# Mutations at the interface of a nanobody and a cyanobacterial HTH crp-type protein

The target is an HTH crp-type domain-containing protein from Cyanophyceae.

Target sequence: MNSTLAKLADNHLSVAIALPKVLHLVNHGAKVYSFKRYEYIPLRSDALWQIKTGIVRSLTWDEEGNQIILGLWSTGDIIGSLMSTLDPYQMQCLNDVEVEVLPSILWEQASSAIISHCHQTQHLLSISHCRTIEIKLKKFLIWLSEKFGKPCDRGILIDLKLTHQDIAETIGSTRVTMTRALNQLRIEGVISWKNHYLTLHSSFNN

Starting nanobody, numbered sequentially rather than by an antibody scheme: QVQLVESGGGLVQAEGSLRLSCLVSGDVSNIKFIGWYRQAPGKQREFVARILPQDQLDYADSVRGRFTISKDNSKKTLYLQMGSLQPEDTAVYYCRLQADDDYWGQGTQVTVSS

Structure prediction before any mutation:
């Protein structure tokens, strides 16, 4: 009887040691690949990538040529075409990026980061299905602040340059609709611009 | 200034072939794709084929296996090789380059007679 409880406890302990321990994995002979803004990370059928620095977006296209953003990824995140069944599929750098190859022998040790990828994808999917653009945008900006935010005098600075078009592509809207929604938030005083960066004011969630 | 000029359209019998060309002039940064769209009389413009970054090819289901998209960077030319043409392929075919701006050619008529 006690051995059964010990096995359950071991399973719970392994689950409790979650996110993102991949940074401590030994990756013998790891090559660091460097890319500049707007460059694309190579598609590999035999490995994943781990982001060491910078910001990457995963994306596909609909038949009308609109980009659909599948995720925004930063340091510690695992990305790659093997994470998706979509065709076409690409990974584009939004700034200077460094990535390492994550070969399949290391995937078991990286399971928490791979699961984190699924959690982030589902969160973004839930945002894109909100019924109104106002709710979509507010939830998306909160998510950006949690992932890319830095504290500042007025609240949280999102340390990422995104155009209104980029935001629209991410949450399934149009540039015109997104511009109107962002301007409304600015008029309400809950966001502001500073040197081309978005700041969420402390009042944003009120 | 980017310009796209299509050529190679014409009249062809069913099961025939045509090769369309699109000459690209000007310089463009942050290219998202270059490709072909078509518009049949009375219908909305629809996707045919495109070349995505890293030369990834993408085709509409209706043309997959019959059409081949390609490019020649030295000639700055995009191609569409159309085989096994059917009357439903009759349309004006447009070259499109999507980057920060969206560029379209003037189109070339393809007519497939039964």
């Amino acid at each position: 009887m006690n051995s059964t409880l010990a096995k359950l406890a071991d399973n719970h302990l392994s689950v409790a040691i979650a996110l993102p321990k991949v940074l401590h994995l030994v990756n013998h002979g790891a090559k660091v690949y460097s890319f500049k803004r707007y460059e694309y990370i190579p598609l590999r059928s035999d490995a994943l990538w781990q982001i060491k620095t910078g910001i990457v977006r995963s994306l596909t296209w609909d038949e009308e040529g609109n980009q659909i953003i599948l995720g925004l990824w930063s340091t510690g995140d695992i990305i790659g075409s093997l994470m998706s069944t979509l065709d076409p599929y690409q990974m584009q750098c939004l700034n200077d990026v460094e990535v390492e190859v994550l070969p399949s022998i290391l995937w078991e040790q990286a399971s928490s980061a791979i699961i984190s990828h699924c959690h982030q994808t589902q969160h973004l999917l839930s945002i894109s299905h909100c019924r109104t653009i106002e709710i979509k945008l507010k939830k998306f900006l909160i998510w950006l602040s949690e992932k890319f935010g830095k504290p500042c005098d007025r609240g949280i600075l999102i340390d990422l340059k995104l155009t209104h078009q980029d935001i629209a592509e991410t949450i399934g809207s149009t540039r015109v609709t997104m511009t109107r929604a962002l301007n409304q938030l600015r008029i309400e005083g809950v966001i502001s611009w500073k040197n081309h960066y978005l700041t969420l004011h402390s009042s944003f969630n009120n | 200034q980017v310009q796209l000029v299509e050529s190679g359209g014409g009249l062809v019998q069913a099961e025939g072939s045509l090769r369309l060309s699109c000459l690209v002039s000007g310089d463009v940064s942050n290219i998202k794709f270059i490709g072909w769209y078509r518009q049949a009389p009375g219908k909305q413009r629809e996707f045919v084929a495109r070349i995505l970054p890293q030369d990834q090819l993408d085709y509409a289901d209706s043309v997959r296996g019959r059409f081949t998209i390609s490019k020649d960077n030295s000639k700055k030319t995009l191609y569409l090789q159309m085989g096994s043409l059917q009357p439903e392929d009759t349309a004006v075919y447009y070259c499109r380059l999507q980057a920060d701006d969206d560029y379209w050619g003037q189109g070339t008529q393809v007519t497939v007679s039964s």

All structures and effects on binding described here are computational predictions, not measurements.

## CDR2 and CDR3 against target strands and loops

The predicted outcome of the binder mutation P53R is a large loss of affinity relative to the reference, meaning the best design so far, here the starting nanobody. In CDR2, P53 rests against target Y40, W61 and Q90, and its backbone hydrogen-bonds to Q90. The mutant cannot be placed reliably on the target, perhaps because a long, charged arginine fits poorly where a compact ring meets aromatic side chains.

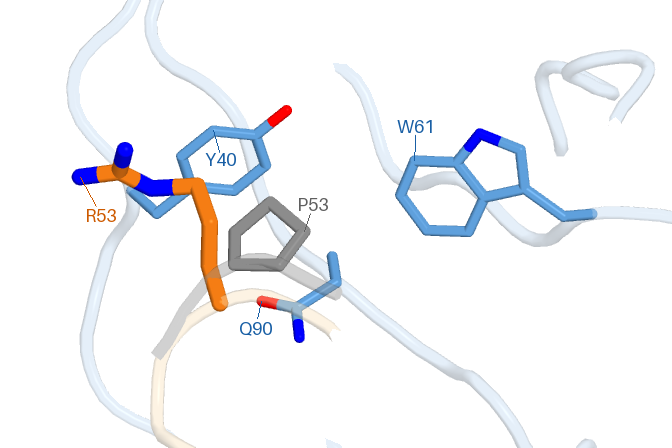
P53R beside target Y40, W61 and Q90, with the old side chain in gray, the new one in orange and target residues in blue. In every panel, a dashed line is a polar contact in that particular model; the text goes by what most predictions agree on, which may be fewer bonds.

With R96H, predicted binding weakens sharply. R96 in CDR3 hydrogen-bonds to the backbone of target E64, whereas the mutant has no dependable bound arrangement. Histidine is shorter and mostly neutral, and probably cannot supply that bond.

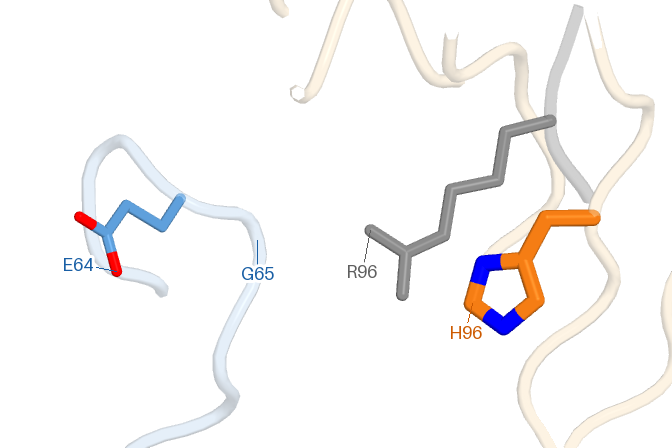
R96H with target E64 and G65.

Carrying Q54K, the binder is predicted to be severely impaired in binding. Q54 in CDR2 lies against target Y40 and hydrogen-bonds to Q90 and the backbone of I41. An amide can both donate and accept hydrogen bonds, while the lysine side chain only donates, which may be why no convincing complex emerges.

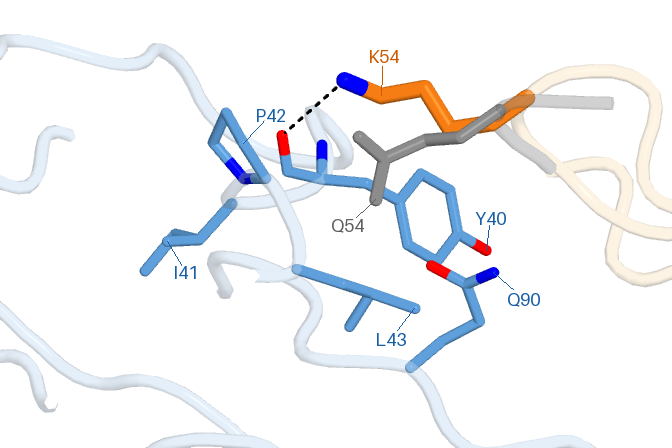
Q54K among target Y40, I41, P42, L43 and Q90.

## CDR1 near target Y38 and Y40

In silico, the affinity of the I31V mutant is on par with the reference, which remains the starting design. Binder I31 only grazes target Y40, and valine makes no persistent contact, so shortening the side chain appears to remove little of value.

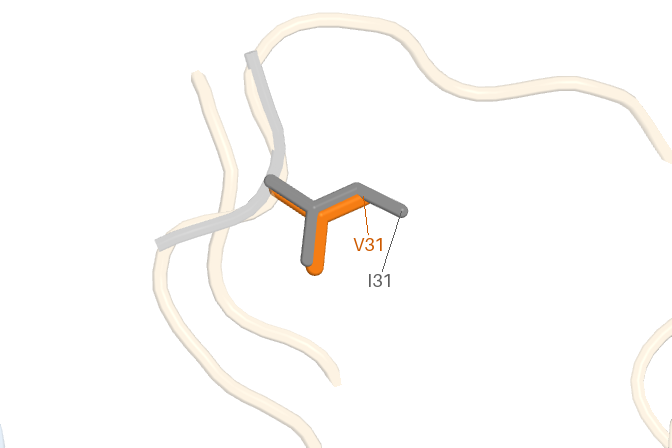
I31V, with no target residue near enough to be drawn.

For I31Y, the prediction is a gain of affinity, and this mutant becomes the reference. The glancing contact with target Y40 gives way to a hydrogen bond from the binder's backbone at Y31. Because the tyrosine side chain does not make this bond, it may act indirectly, perhaps by shaping CDR1.

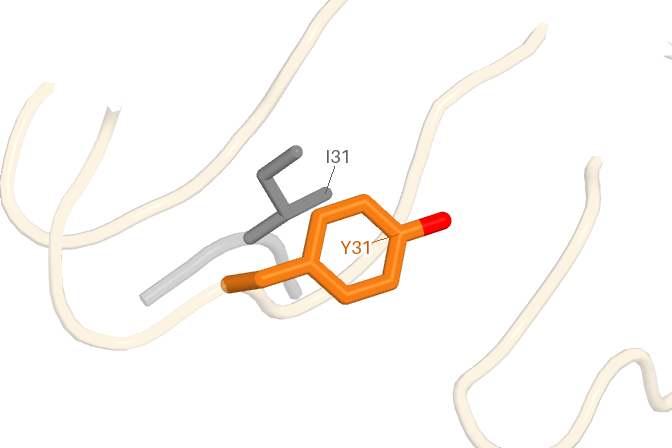
I31Y, shown without target residues because none is close enough.

With N30S, modelled binding holds steady, and the mutation is not retained. Binder N30 touches target Y38 and hydrogen-bonds to Q92, while serine finds no lasting partner. The Y31 bond to target Y40 also disappears, as does the packing of binder K32 against Q67 and P53 against Q90. Gains elsewhere may compensate: binder R50 bonds to the backbone of target W61, and binder D58 meets target P88.

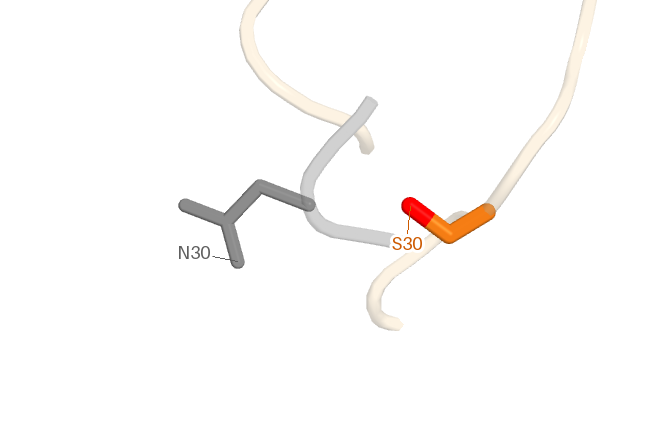
N30S, with the old binder superimposed on the new pose and no target residue close enough to draw.

## CDR3 and the target backbone at E64 and G65

Carrying Q98Y, the binder is expected to bind less well than the reference. Q98 hydrogen-bonds to the backbone of target G65, whereas tyrosine bonds to target Q165 and E169. Binder K32 also comes close to the similarly charged target R57. This repulsion, or the cost of accommodating the ring, may outweigh the new bonds.

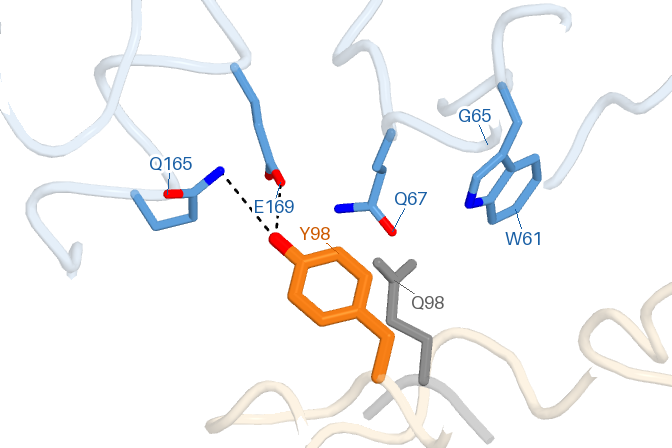
Q98Y with target W61, G65, Q67, Q165 and E169.

The computed affinity of the R96Q mutant declines relative to the reference. The bond to the backbone of target E64 is lost, and binder P53 leaves target W61, although binder Y37 gains a bond to the backbone of target G65 and binder D58 contacts target P88. Together with R96H, this suggests that the position needs the reach or charge of arginine.

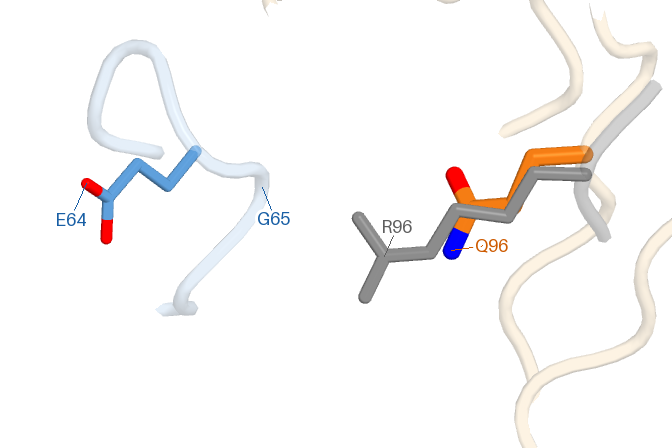
R96Q near target E64 and G65.

## The polar side chains of CDR2

The predicted result of Q54I is a large loss of affinity. Isoleucine settles against target P42 and L43, giving up the contact with Y40 and the hydrogen bonds to I41 and Q90. Neither hydrophobic packing nor the charge of lysine seems able to replace the glutamine amide.

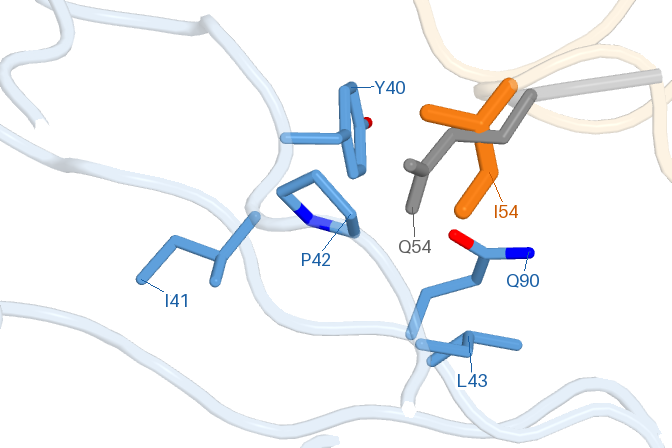
Q54I among target Y40, I41, P42, L43 and Q90.

With R50F, computed binding weakens greatly. Binder R50 hydrogen-bonds to the backbone of target D62, in an acidic stretch that should suit a positive side chain. Phenylalanine offers neither a donor nor a charge, a plausible reason why the mutant's position on the target is unresolved.

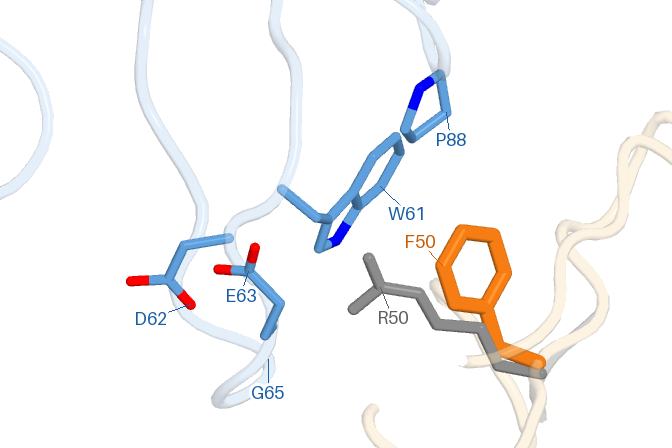
R50F superimposed on the earlier design's pose, with target W61, D62, E63, G65 and P88.

## Rings around target Y40 and W61

Carrying Y31F, the binder is unchanged in predicted binding, and the reference keeps tyrosine. The backbone bond to target Y40 persists, so the hydroxyl appears dispensable. The advantage over isoleucine and valine probably comes from the aromatic ring.

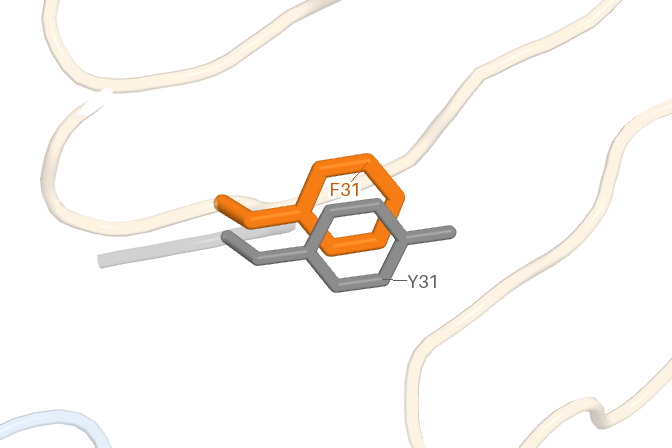
Y31F, with no target residue within drawing distance.

In silico, the affinity of the F33Y mutant falls below that of the reference. Both rings lie against target W61 and G65. Binder Y37 gains a bond to the backbone of target E64, while binder Q98 loses its bond to G65. The added hydroxyl may disturb a close fit, although this exchange of contacts does not clearly explain the decline.

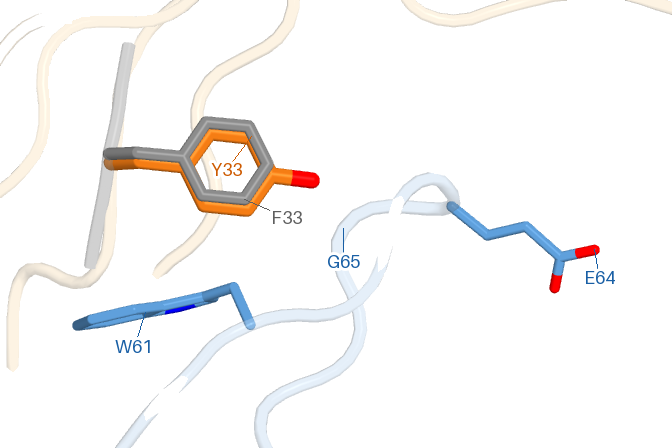
F33Y with target W61, E64 and G65.

For P53Y, a large loss of affinity is predicted. Proline's fit against target Y40, W61 and Q90 is replaced by no credible binding mode. Since arginine behaves similarly, the position probably depends on the small size of proline or its constraint on the CDR2 backbone.

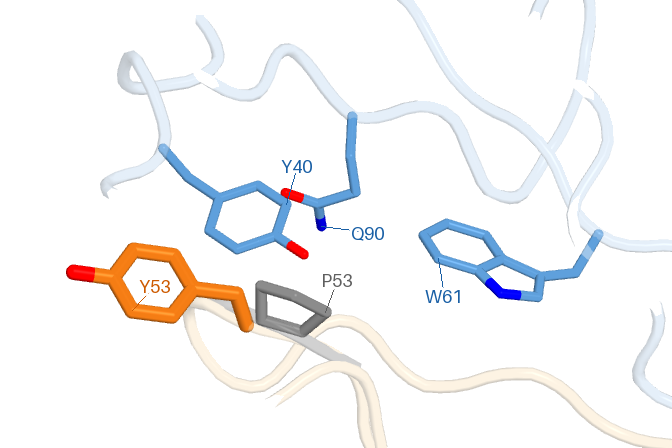
P53Y beside target Y40, W61 and Q90.

## CDR1 and CDR3 near target G65 and Q67

With K32E, predicted binding improves, and the mutation joins I31Y in the reference. Binder K32 contacts target Q67 and forms a salt bridge with E169. Glutamate gives up that bridge but packs against and hydrogen-bonds to both W61 and Q67, whose side chains offer donors to a carboxylate. Binder R50 also gains a bond to the backbone of target W61. These contacts apparently outweigh both the bridge and further losses: binder N30 leaves target Y38 and Q92, and Y31 no longer bonds to target Y40.

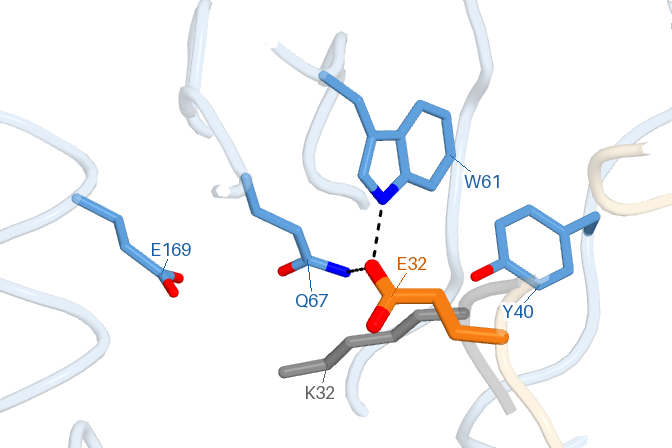
K32E with target Y40, W61, Q67 and E169.

Carrying Q98K, the binder is predicted to bind better than the reference, and the mutation is kept. In the K32E background, Q98 has no stable target contact, and lysine only brushes target G65, so direct contacts do not explain the gain. Longer-range attraction to the acidic target residues D62 to E64 is one possibility.

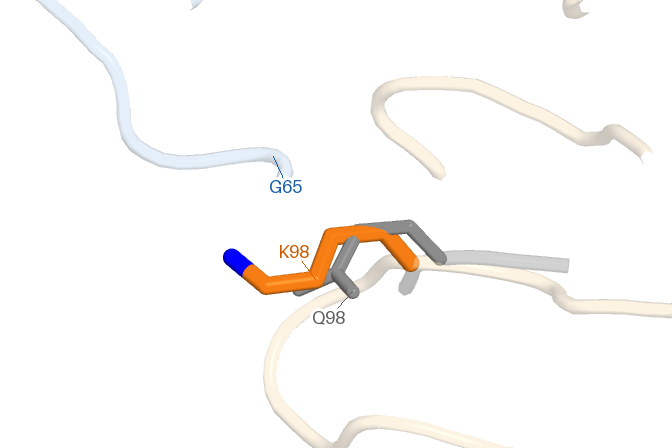
Q98K near target G65.

## The interface as a whole

The best design combines I31Y, K32E and Q98K. It is predicted to bind far better than the starting nanobody, and its interface is modelled with confidence.

Final sequence: QVQLVESGGGLVQAEGSLRLSCLVSGDVSNYEFIGWYRQAPGKQREFVARILPQDQLDYADSVRGRFTISKDNSKKTLYLQMGSLQPEDTAVYYCRLKADDDYWGQGTQVTVSS

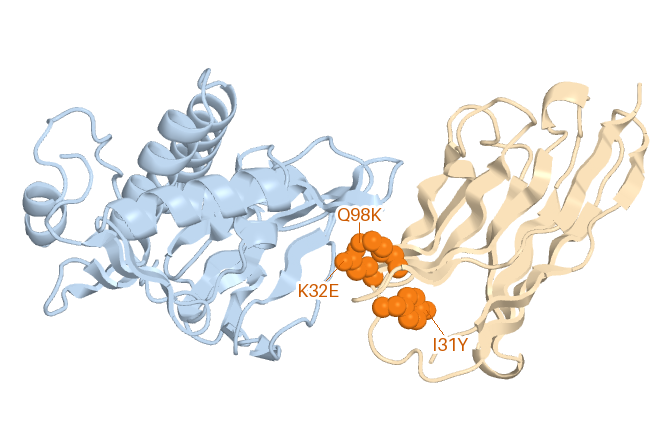
The final complex, with the target in pale blue, the binder in pale orange and the side chains introduced by I31Y, K32E and Q98K as orange spheres.

The predictions favor a binder that covers target Y40, W61 and P88 with closely fitting side chains and satisfies the polar groups around them. Binder F33, L52 and the compact P53 surround target W61, while the amides of Q54 and Q56 bond to target Q90. Along the target's W61 to E64 stretch, arginines at binder positions 50 and 96 supply hydrogen bonds to the backbone, and framework Y37 and F47 meet target E63. The roles of Y37, F47, L52 and Q56 rest on modelled contacts alone, as none is mutated.

Around this core, the predictions prefer an aromatic residue at binder position 31, glutamate at 32 and, alongside that glutamate, lysine at 98, while position 30 tolerates serine. They argue against tyrosine at 33 or 98, bulky residues at 53, replacing the amide at 54, and removing the arginine at either 50 or 96.